Nanobody variants against a SchA/CurD-like domain-containing protein

The target was a SchA/CurD-like domain-containing protein from Actinomycetes, or possibly a single domain of it. Its binding site spanned helices, strands and neighbouring loops, mixing hydrophobic surface with polar and charged side chains. All structures and effects described here came from a structure prediction model, and real binding may differ.

Target sequence: MGNLQRLAIMFRIKPGTEDKVKDLLANYSAPEYVAADGTRMVSTSVFMKGQTVVRMIEIDGNVPALMAHLSQDPNIQHVELELDKYVVEEDRRDASTPEGAREFFFRMGMEHVTTRRAPAGATA

Starting nanobody: QLQLVESGGGLVQAGGSMRLSCAASGSVYGYVMGWHRQAPGKQRELVAAIFLEWIYYDDSVKGRFTISRDNTKNTVYLQMNSLKVEDTAVYYCARGGFLGGGGNYWGQGTQVTVSS

Backbone model:
Amino acid sequence: MGNLQRLAIMFRIKPGTEDKVKDLLANYSAPEYVAADGTRMVSTSVFMKGQTVVRMIEIDGNVPALMAHLSQDPNIQHVELELDKYVVEEDRRDASTPEGAREFFFRMGMEHVTTRRAPAGATA
Amino acid sequence: QLQLVESGGGLVQAGGSMRLSCAASGSVYGYVMGWHRQAPGKQRELVAAIFLEWIYYDDSVKGRFTISRDNTKNTVYLQMNSLKVEDTAVYYCARGGFLGGGGNYWGQGTQVTVSS
Repeated sequence: MGNLQRLAIMFRIKPGTEDKVKDLLANYSAPEYVAADGTRMVSTSVFMKGQTVVRMIEIDGNVPALMAHLSQDPNIQHVELELDKYVVEEDRRDASTPEGAREFFFRMGMEHVTTRRAPAGATA
Repeated sequence: QLQLVESGGGLVQAGGSMRLSCAASGSVYGYVMGWHRQAPGKQRELVAAIFLEWIYYDDSVKGRFTISRDNTKNTVYLQMNSLKVEDTAVYYCARGGFLGGGGNYWGQGTQVTVSS
């Protein structure tokens, strides 16, 4: 693994849609995992607590290239369209100000603090 | 519904510069914003993208093109320097969501023609 990046994004869903969102995110058809520049999604995990959903993504390569690639994937587009029914409309102020843009960023992106990996060849 | 409107395209001589703008009717921060291009008879290709603090450039434009974002104007820019005939294409702005919503939106495109 050459250029491993990890990111996490967070979003909120409407009250009462938790089971529908779990089903959607657990069962969507697999996308193409490799972007045209060779960037690869190594893994992705989704966590939920109440109305909060967190996705972690491990990426080998360029983050924006993978995100652009996934946004074009028909299976991802389908999931995004269905998910729009359940994701709360962002209610912070117009992103025409730096404060509004920063608030939106904090909702979507999470700071990566640390990663620890077991040494290669270590198995239980 | 989010609208994306590209502007700034036109005719330019090889070696010249041009700046494209993509005005969005909603937020551009926290989404992947990308410039794609499609030359006649070719597939659309990603040229540059910006997501949070990360930026990507295709190898064919690295060092010549610069993507930037003004979150207060909901606008993304592509500064294109040292233009080559091979850069001739329709340039499209796109906003892609995360796997947590946000949709996938495209502008109508702006023509860039580089003459020798």

The starting nanobody served as the first lead. Its CDR2 aromatics Phe51, Trp54 and Tyr56 gathered around target Pro64, while Tyr29 in CDR1 and Leu52 in CDR2 met target Phe105. CDR3 lay along target Arg55, Ser71 and Glu80. Every replacement below was made in the binder.

The first candidate, Gly100Ser/Asn104Pro in CDR3, ranked worse than the starting design. Gly100 had grazed target Ile9 and Phe11, and Asn104 had rested on target Ser71. Proline may have restricted the loop, but the variant could not be placed reliably, leaving its contacts unknown.

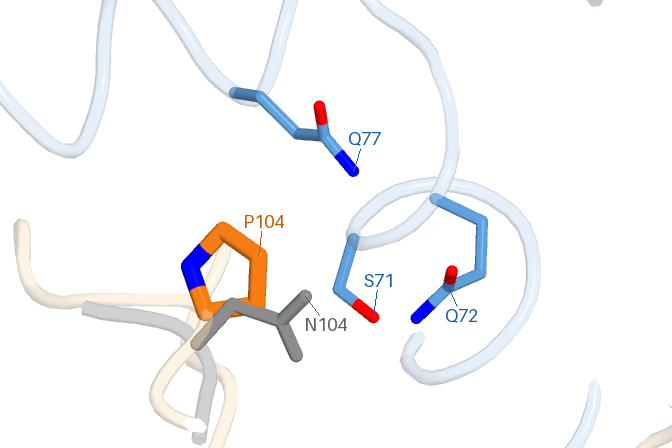
Asn104Pro near target Ser71, Gln72 and Gln77, with the old side chain gray, the new one orange and target residues blue. Dashes in these pictures mark polar contacts in a single prediction; the text follows the consensus of the predictions, so the two can differ.

Tyr29Phe/Gly30Ser in CDR1 was predicted to bind much more weakly than the current lead. Tyr29 had leaned on target Ala101 and Phe105, whereas Gly30 had no consistent partner. With no dependable pose, loss of the hydroxyl and loss of glycine flexibility were both possible causes.

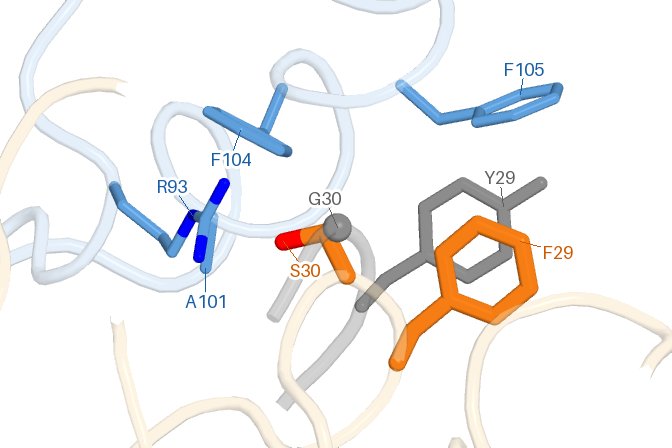
Tyr29Phe/Gly30Ser with target Arg93, Ala101, Phe104 and Phe105.

Ser27Val/Tyr29Trp/Gly96Glu underperformed the lead in silico. It enlarged the CDR1 ring beside target Phe105, removed a hydroxyl near target Ala95 and put a CDR3 charge near target Ser71. The resulting complex was too uncertain to show which mattered.

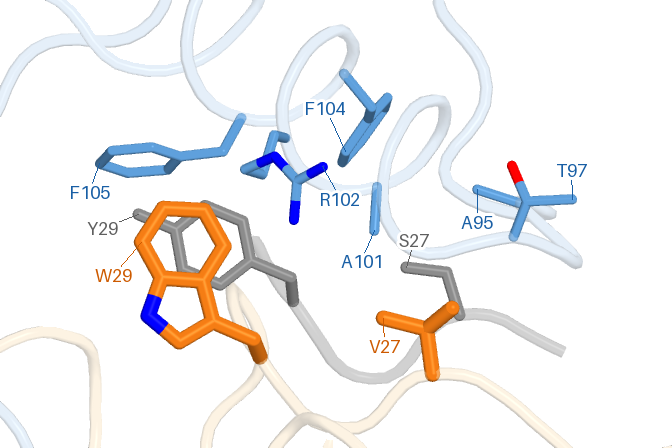
Ser27Val/Tyr29Trp beside target Ala95, Ala101 and Phe105.

Gly30Ile/Ala49Tyr/Trp54Met was expected to reduce affinity sharply. In CDR2, Ala49 and Trp54 had both touched target Pro64. Tyrosine may have crowded that spot, and methionine lacks a flat face to lay against proline, though no reliable pose supported either idea.

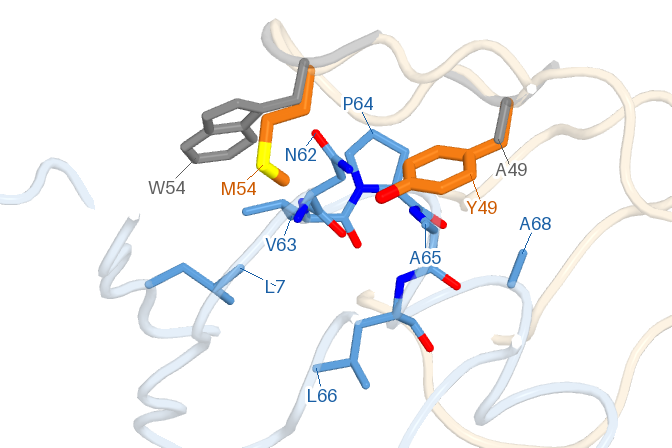
Ala49Tyr/Trp54Met laid onto the earlier pose, around target Val63, Pro64 and Ala65.

The CDR3 candidate Gly97Asp/Phe98Lys/Gly100Asn ranked far worse. All three original residues had lightly touched target Glu80. The model found no convincing placement, perhaps because the loop had become both more polar and less flexible.

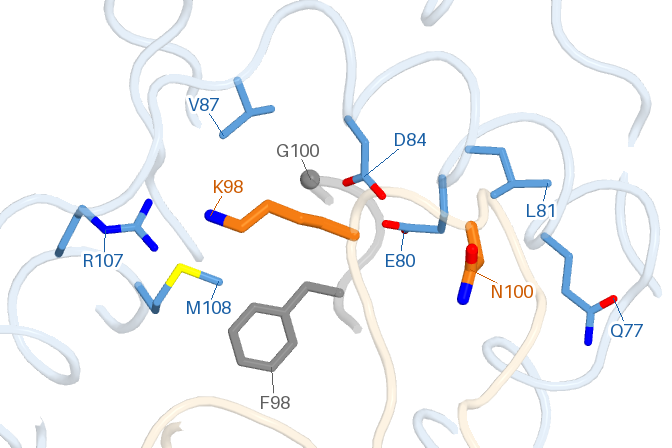
Phe98Lys/Gly100Asn laid onto the earlier pose, near target Glu80, Leu81 and Asp84.

With Tyr29Gln/Ile55Leu/Phe98Arg, one replacement in each CDR, predicted binding was much weaker. Aromatic rings were removed beside target Phe105 and Glu80, while Ile55 had only brushed target Pro64. The ring losses seemed the likelier cause, but the new contacts were unresolved.

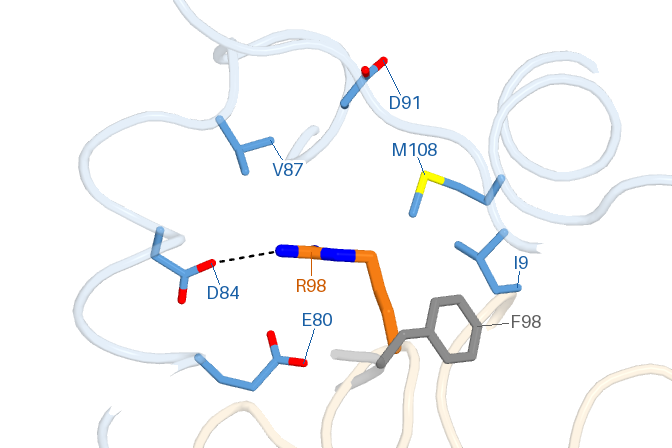
Phe98Arg with target Ile9, Glu80 and Asp84.

Tyr29Met/Ile50Tyr/Tyr56Gln underperformed heavily in silico. Tyr56 in CDR2 had covered target Asp37, Asn62, Pro64 and Ala65, a spread that glutamine might struggle to match. The pose was uncertain, and the lost ring at binder position 29 or added bulk at 50 could also have contributed.

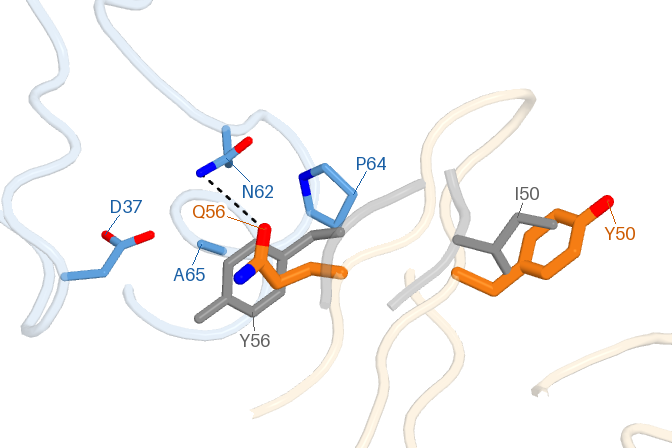
Ile50Tyr/Tyr56Gln beside target Asp37, Asn62, Pro64 and Ala65.

Trp54Glu/Gly96Asp/Phe98Arg ranked far below the lead. Trp54 had lain against target Val63 and Pro64, a nonpolar patch that would offer a carboxylate little. Two more charges entered CDR3 at the same time, and no trustworthy pose emerged.

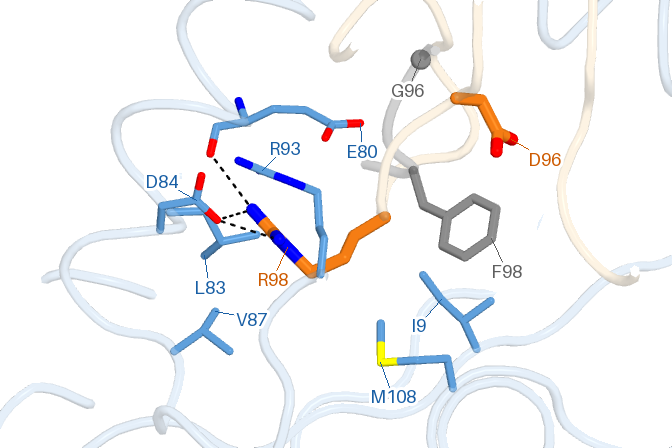
Gly96Asp/Phe98Arg near target Glu80, Asp84 and Arg93.

For Tyr29Phe/Asn104Ala, the model predicted a large loss of affinity. The pair removed polar groups from residues that had met target Phe105 and Ser71, and the binder's placement became doubtful. Tyr29Phe was never tested alone, so its share remained unknown.

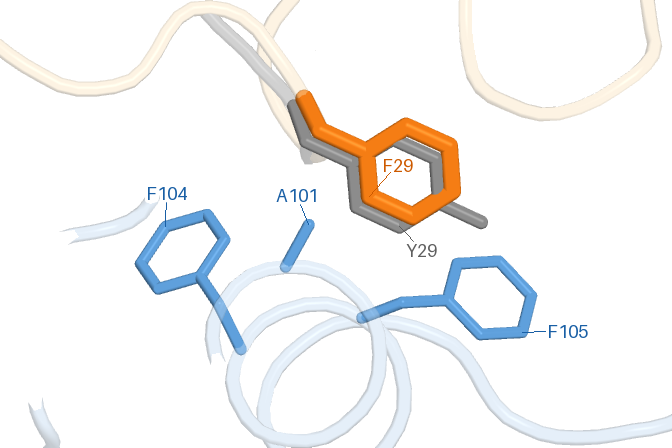
Tyr29Phe laid onto the earlier pose, beside target Ala101, Phe104 and Phe105.

Tyr29Val/Phe98Tyr/Leu99Phe was predicted to bind more tightly than the starting design and became the current lead. Where Phe98 had only grazed target Glu80, Tyr98 settled against target Ile57, Met67, Leu70, Ser71, Ile76 and Glu80. Leu99 had rested on target Arg55; Phe99 kept that contact and added target Leu7, Ala8, Ile9, Met56 and Ile57 on the strands. Its backbone hydrogen bond to target Glu80 persisted, and the backbone at both positions bonded to target Arg93. In CDR1, Val29 met target Arg102 instead of Ala101 and Phe105. Burying two rings against largely hydrophobic surface probably helped, although no replacement was isolated.

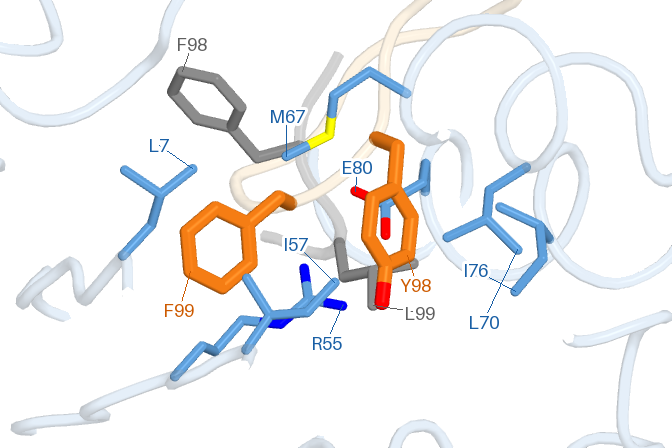
Phe98Tyr/Leu99Phe among target Leu7, Arg55, Ile57, Met67, Leu70 and Ile76.

Gly96Asn/Phe99Trp ranked far worse than this new lead. Asn96 gained a hydrogen bond to target Ser71, and Trp99 reached target Met67. However, Trp99 gave up target Arg55, Met56 and the backbone bond to target Glu80, while binder Gly102 lost its bond to target Asp84. The larger ring may have unseated the loop.

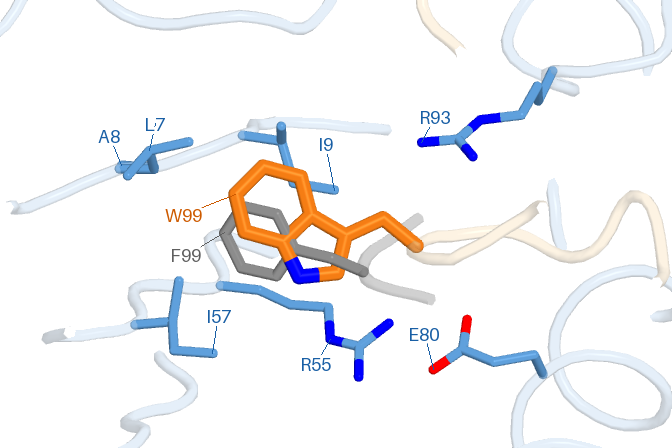
Phe99Trp with target Leu7, Ile9, Arg55 and Glu80.

Phe99Tyr/Gly102Thr was expected to reduce affinity greatly. The pose shifted, and Tyr99 left target Leu7, Ala8 and Ile9, hydrogen bonding to target Tyr28 and Arg55. Thr102 lost the backbone bonds that glycine had made to target Glu80 and Asp84. The added hydroxyl at 99 may have suited the hydrophobic patch poorly, or threonine may have distorted the loop.

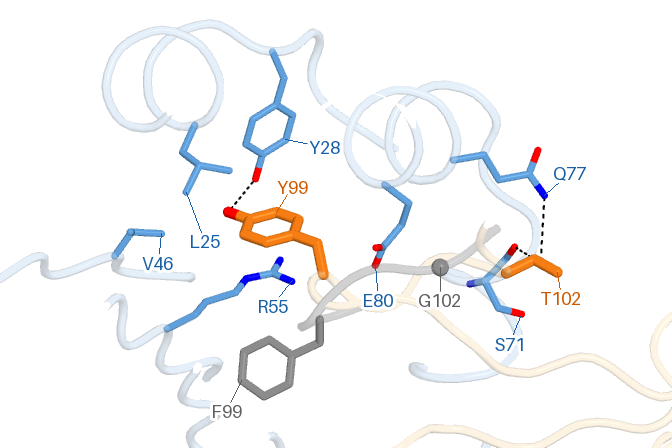
Phe99Tyr/Gly102Thr near target Tyr28, Arg55, Ser71 and Glu80.

Tyr31Gln/Trp54Thr underperformed the lead in silico. Gln31 in CDR1 kept tyrosine's contact with target Arg93 and added a hydrogen bond. Trp54 had spanned target Gln5, Leu7, Val63 and Pro64, but threonine reached only the proline. Binder Arg95 also came close to the like-charged target Arg93, and these costs plausibly outweighed the new bond.

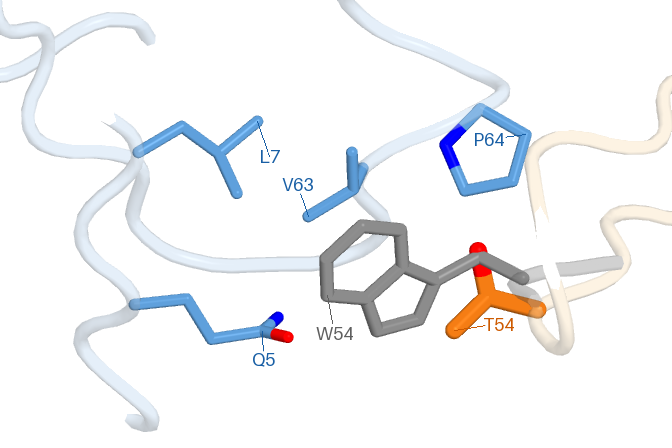
Trp54Thr beside target Gln5, Leu7, Val63 and Pro64.

Gly97Leu/Gly100Thr was predicted to bind far more weakly. Both CDR3 glycines had skimmed target Glu80 and Arg93. Branched side chains might have altered the loop's shape, but without a credible pose the contacts offered no explanation.

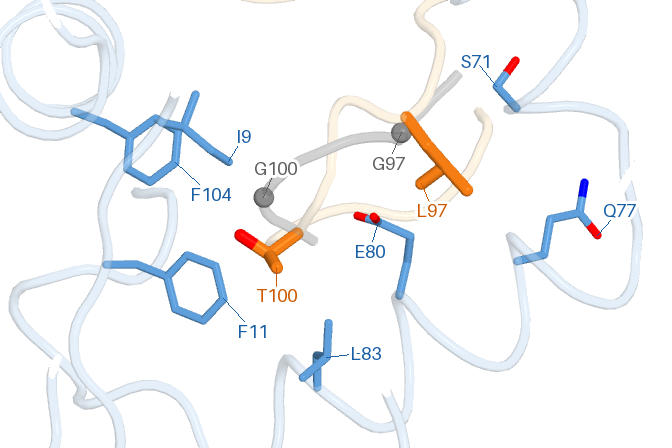
Gly97Leu/Gly100Thr with target Ile9, Ser71, Glu80 and Phe104.

Gly30Gln/Gly101Lys ranked much worse. Gly30 had brushed target Arg93 and Phe105, and the Gly101 backbone had bonded to target Glu80 and Arg93. Lysine could have disturbed that geometry or repelled the arginine, though the variant's placement was unclear.

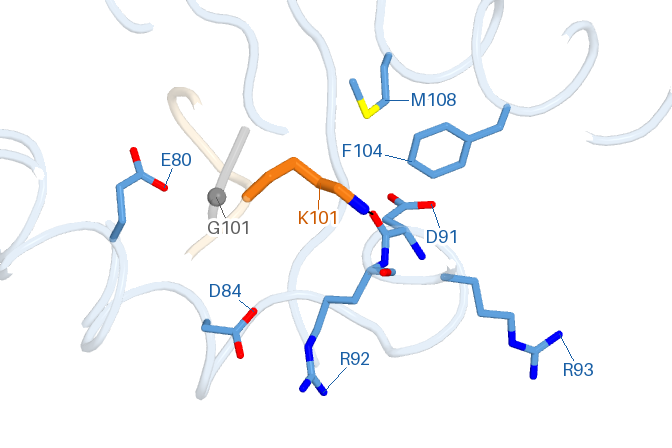
Gly101Lys near target Glu80, Asp84 and Arg93.

With Gly96Ala/Gly101Asp, expected affinity fell steeply. Alanine added a methyl group near target Ser71, aspartate added an acid near target Glu80, and no reliable pose resulted. Opposite charges at binder position 101 had now fared similarly, hinting that glycine itself mattered, although neither was tested alone.

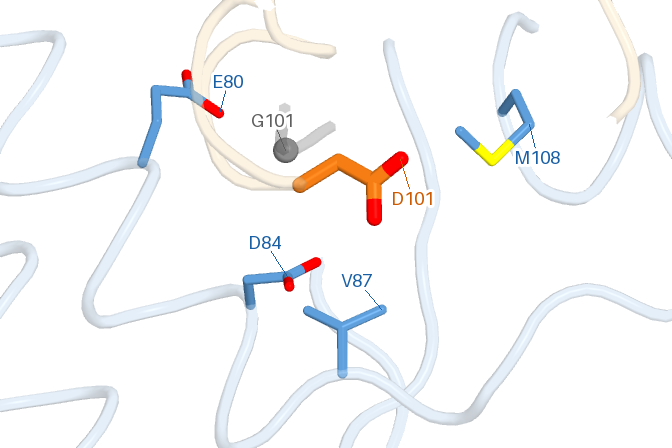
Gly101Asp with target Glu80, Asp84, Val87 and Met108.

Gly100Gln/Gly102Asn ranked below the current lead. Gln100 gained contact with target Phe11 and a backbone bond to target Glu80, but Asn102 lost glycine's bonds to target Glu80 and Asp84. Binder Tyr98 slipped off target Ser71, and binder Phe99 off target Ala8 and Met56, suggesting a looser fit for both rings.

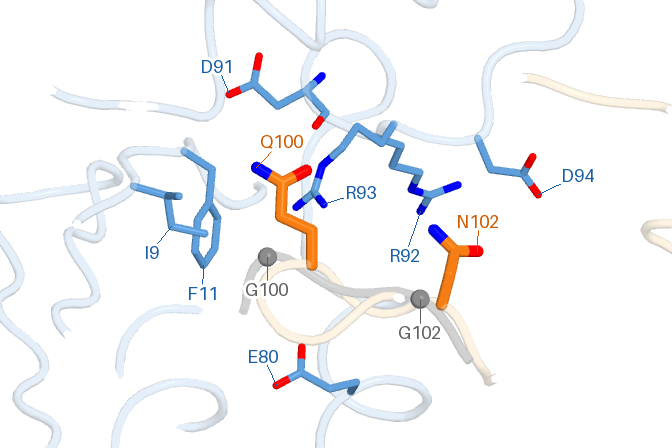
Gly100Gln/Gly102Asn beside target Phe11, Glu80 and Asp94.

Gly96Leu/Gly100Leu outperformed the lead in silico, and both replacements were kept. The glycines had made only glancing contacts, whereas Leu96 lay against target Ala68 and Ser71, and Leu100 against target Met67 and Phe105. New backbone hydrogen bonds joined binder Ile55 to target Asn62 and binder Tyr98 to target Ser71. The added nonpolar cover on the helices presumably outweighed contacts lost by binder Val32 and Leu46.

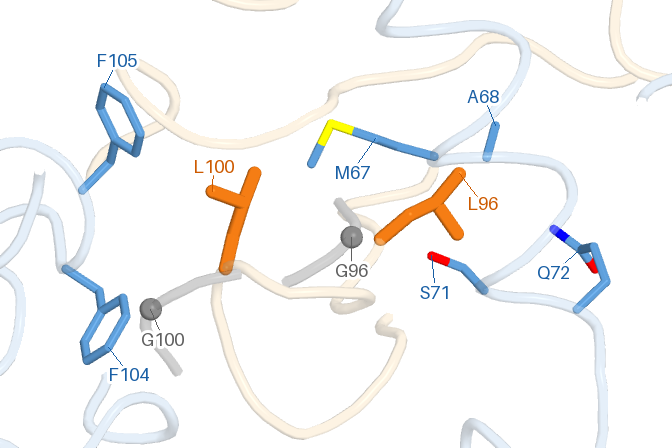
Gly96Leu/Gly100Leu with target Met67, Ala68, Ser71 and Phe105, the old binder laid onto the new pose.

The best design overall therefore carried Tyr29Val/Gly96Leu/Phe98Tyr/Leu99Phe/Gly100Leu. It ranked far better than the start, and its interface was predicted with confidence.

Final nanobody: QLQLVESGGGLVQAGGSMRLSCAASGSVVGYVMGWHRQAPGKQRELVAAIFLEWIYYDDSVKGRFTISRDNTKNTVYLQMNSLKVEDTAVYYCARLGYFLGGGNYWGQGTQVTVSS

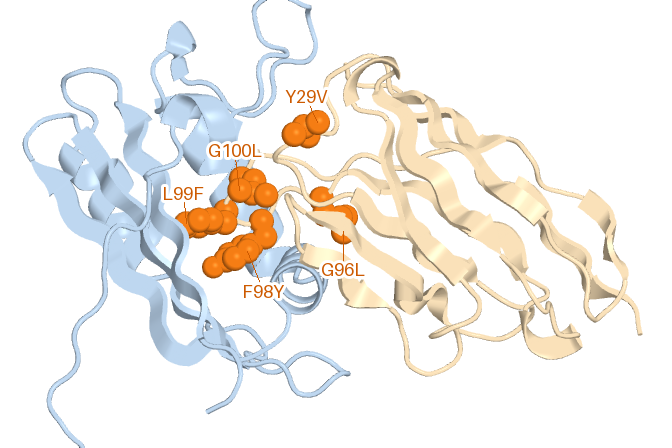
The whole final complex, with the target pale blue, the binder pale orange and side chains that differ from the start as orange spheres.

The predictions favored a hydrophobic CDR3 reaching both the target's helices and its strands. Binder Tyr98 sat among target Met67, Leu70 and Ile76, while binder Phe99 covered the strands around target Leu7 and Ile57 and held a backbone bond to target Glu80. Leucines at binder positions 96 and 100 extended the helix contacts. In CDR2, aromatics at 51, 54 and 56 covered the region around target Pro64, and binder Val29 and Leu52 supplied aliphatic contacts to target Phe106.

Because replacements always came in groups, the features to avoid were less certain. In the binder, the predictions disfavored candidates with tryptophan or tyrosine at 99, a positive charge at 98, polar side chains at 96 or 100, or no ring at 54 or 56. They favored keeping glycine at 30, 97, 101 and 102, possibly because the loops needed that freedom to seat their hydrophobic side chains.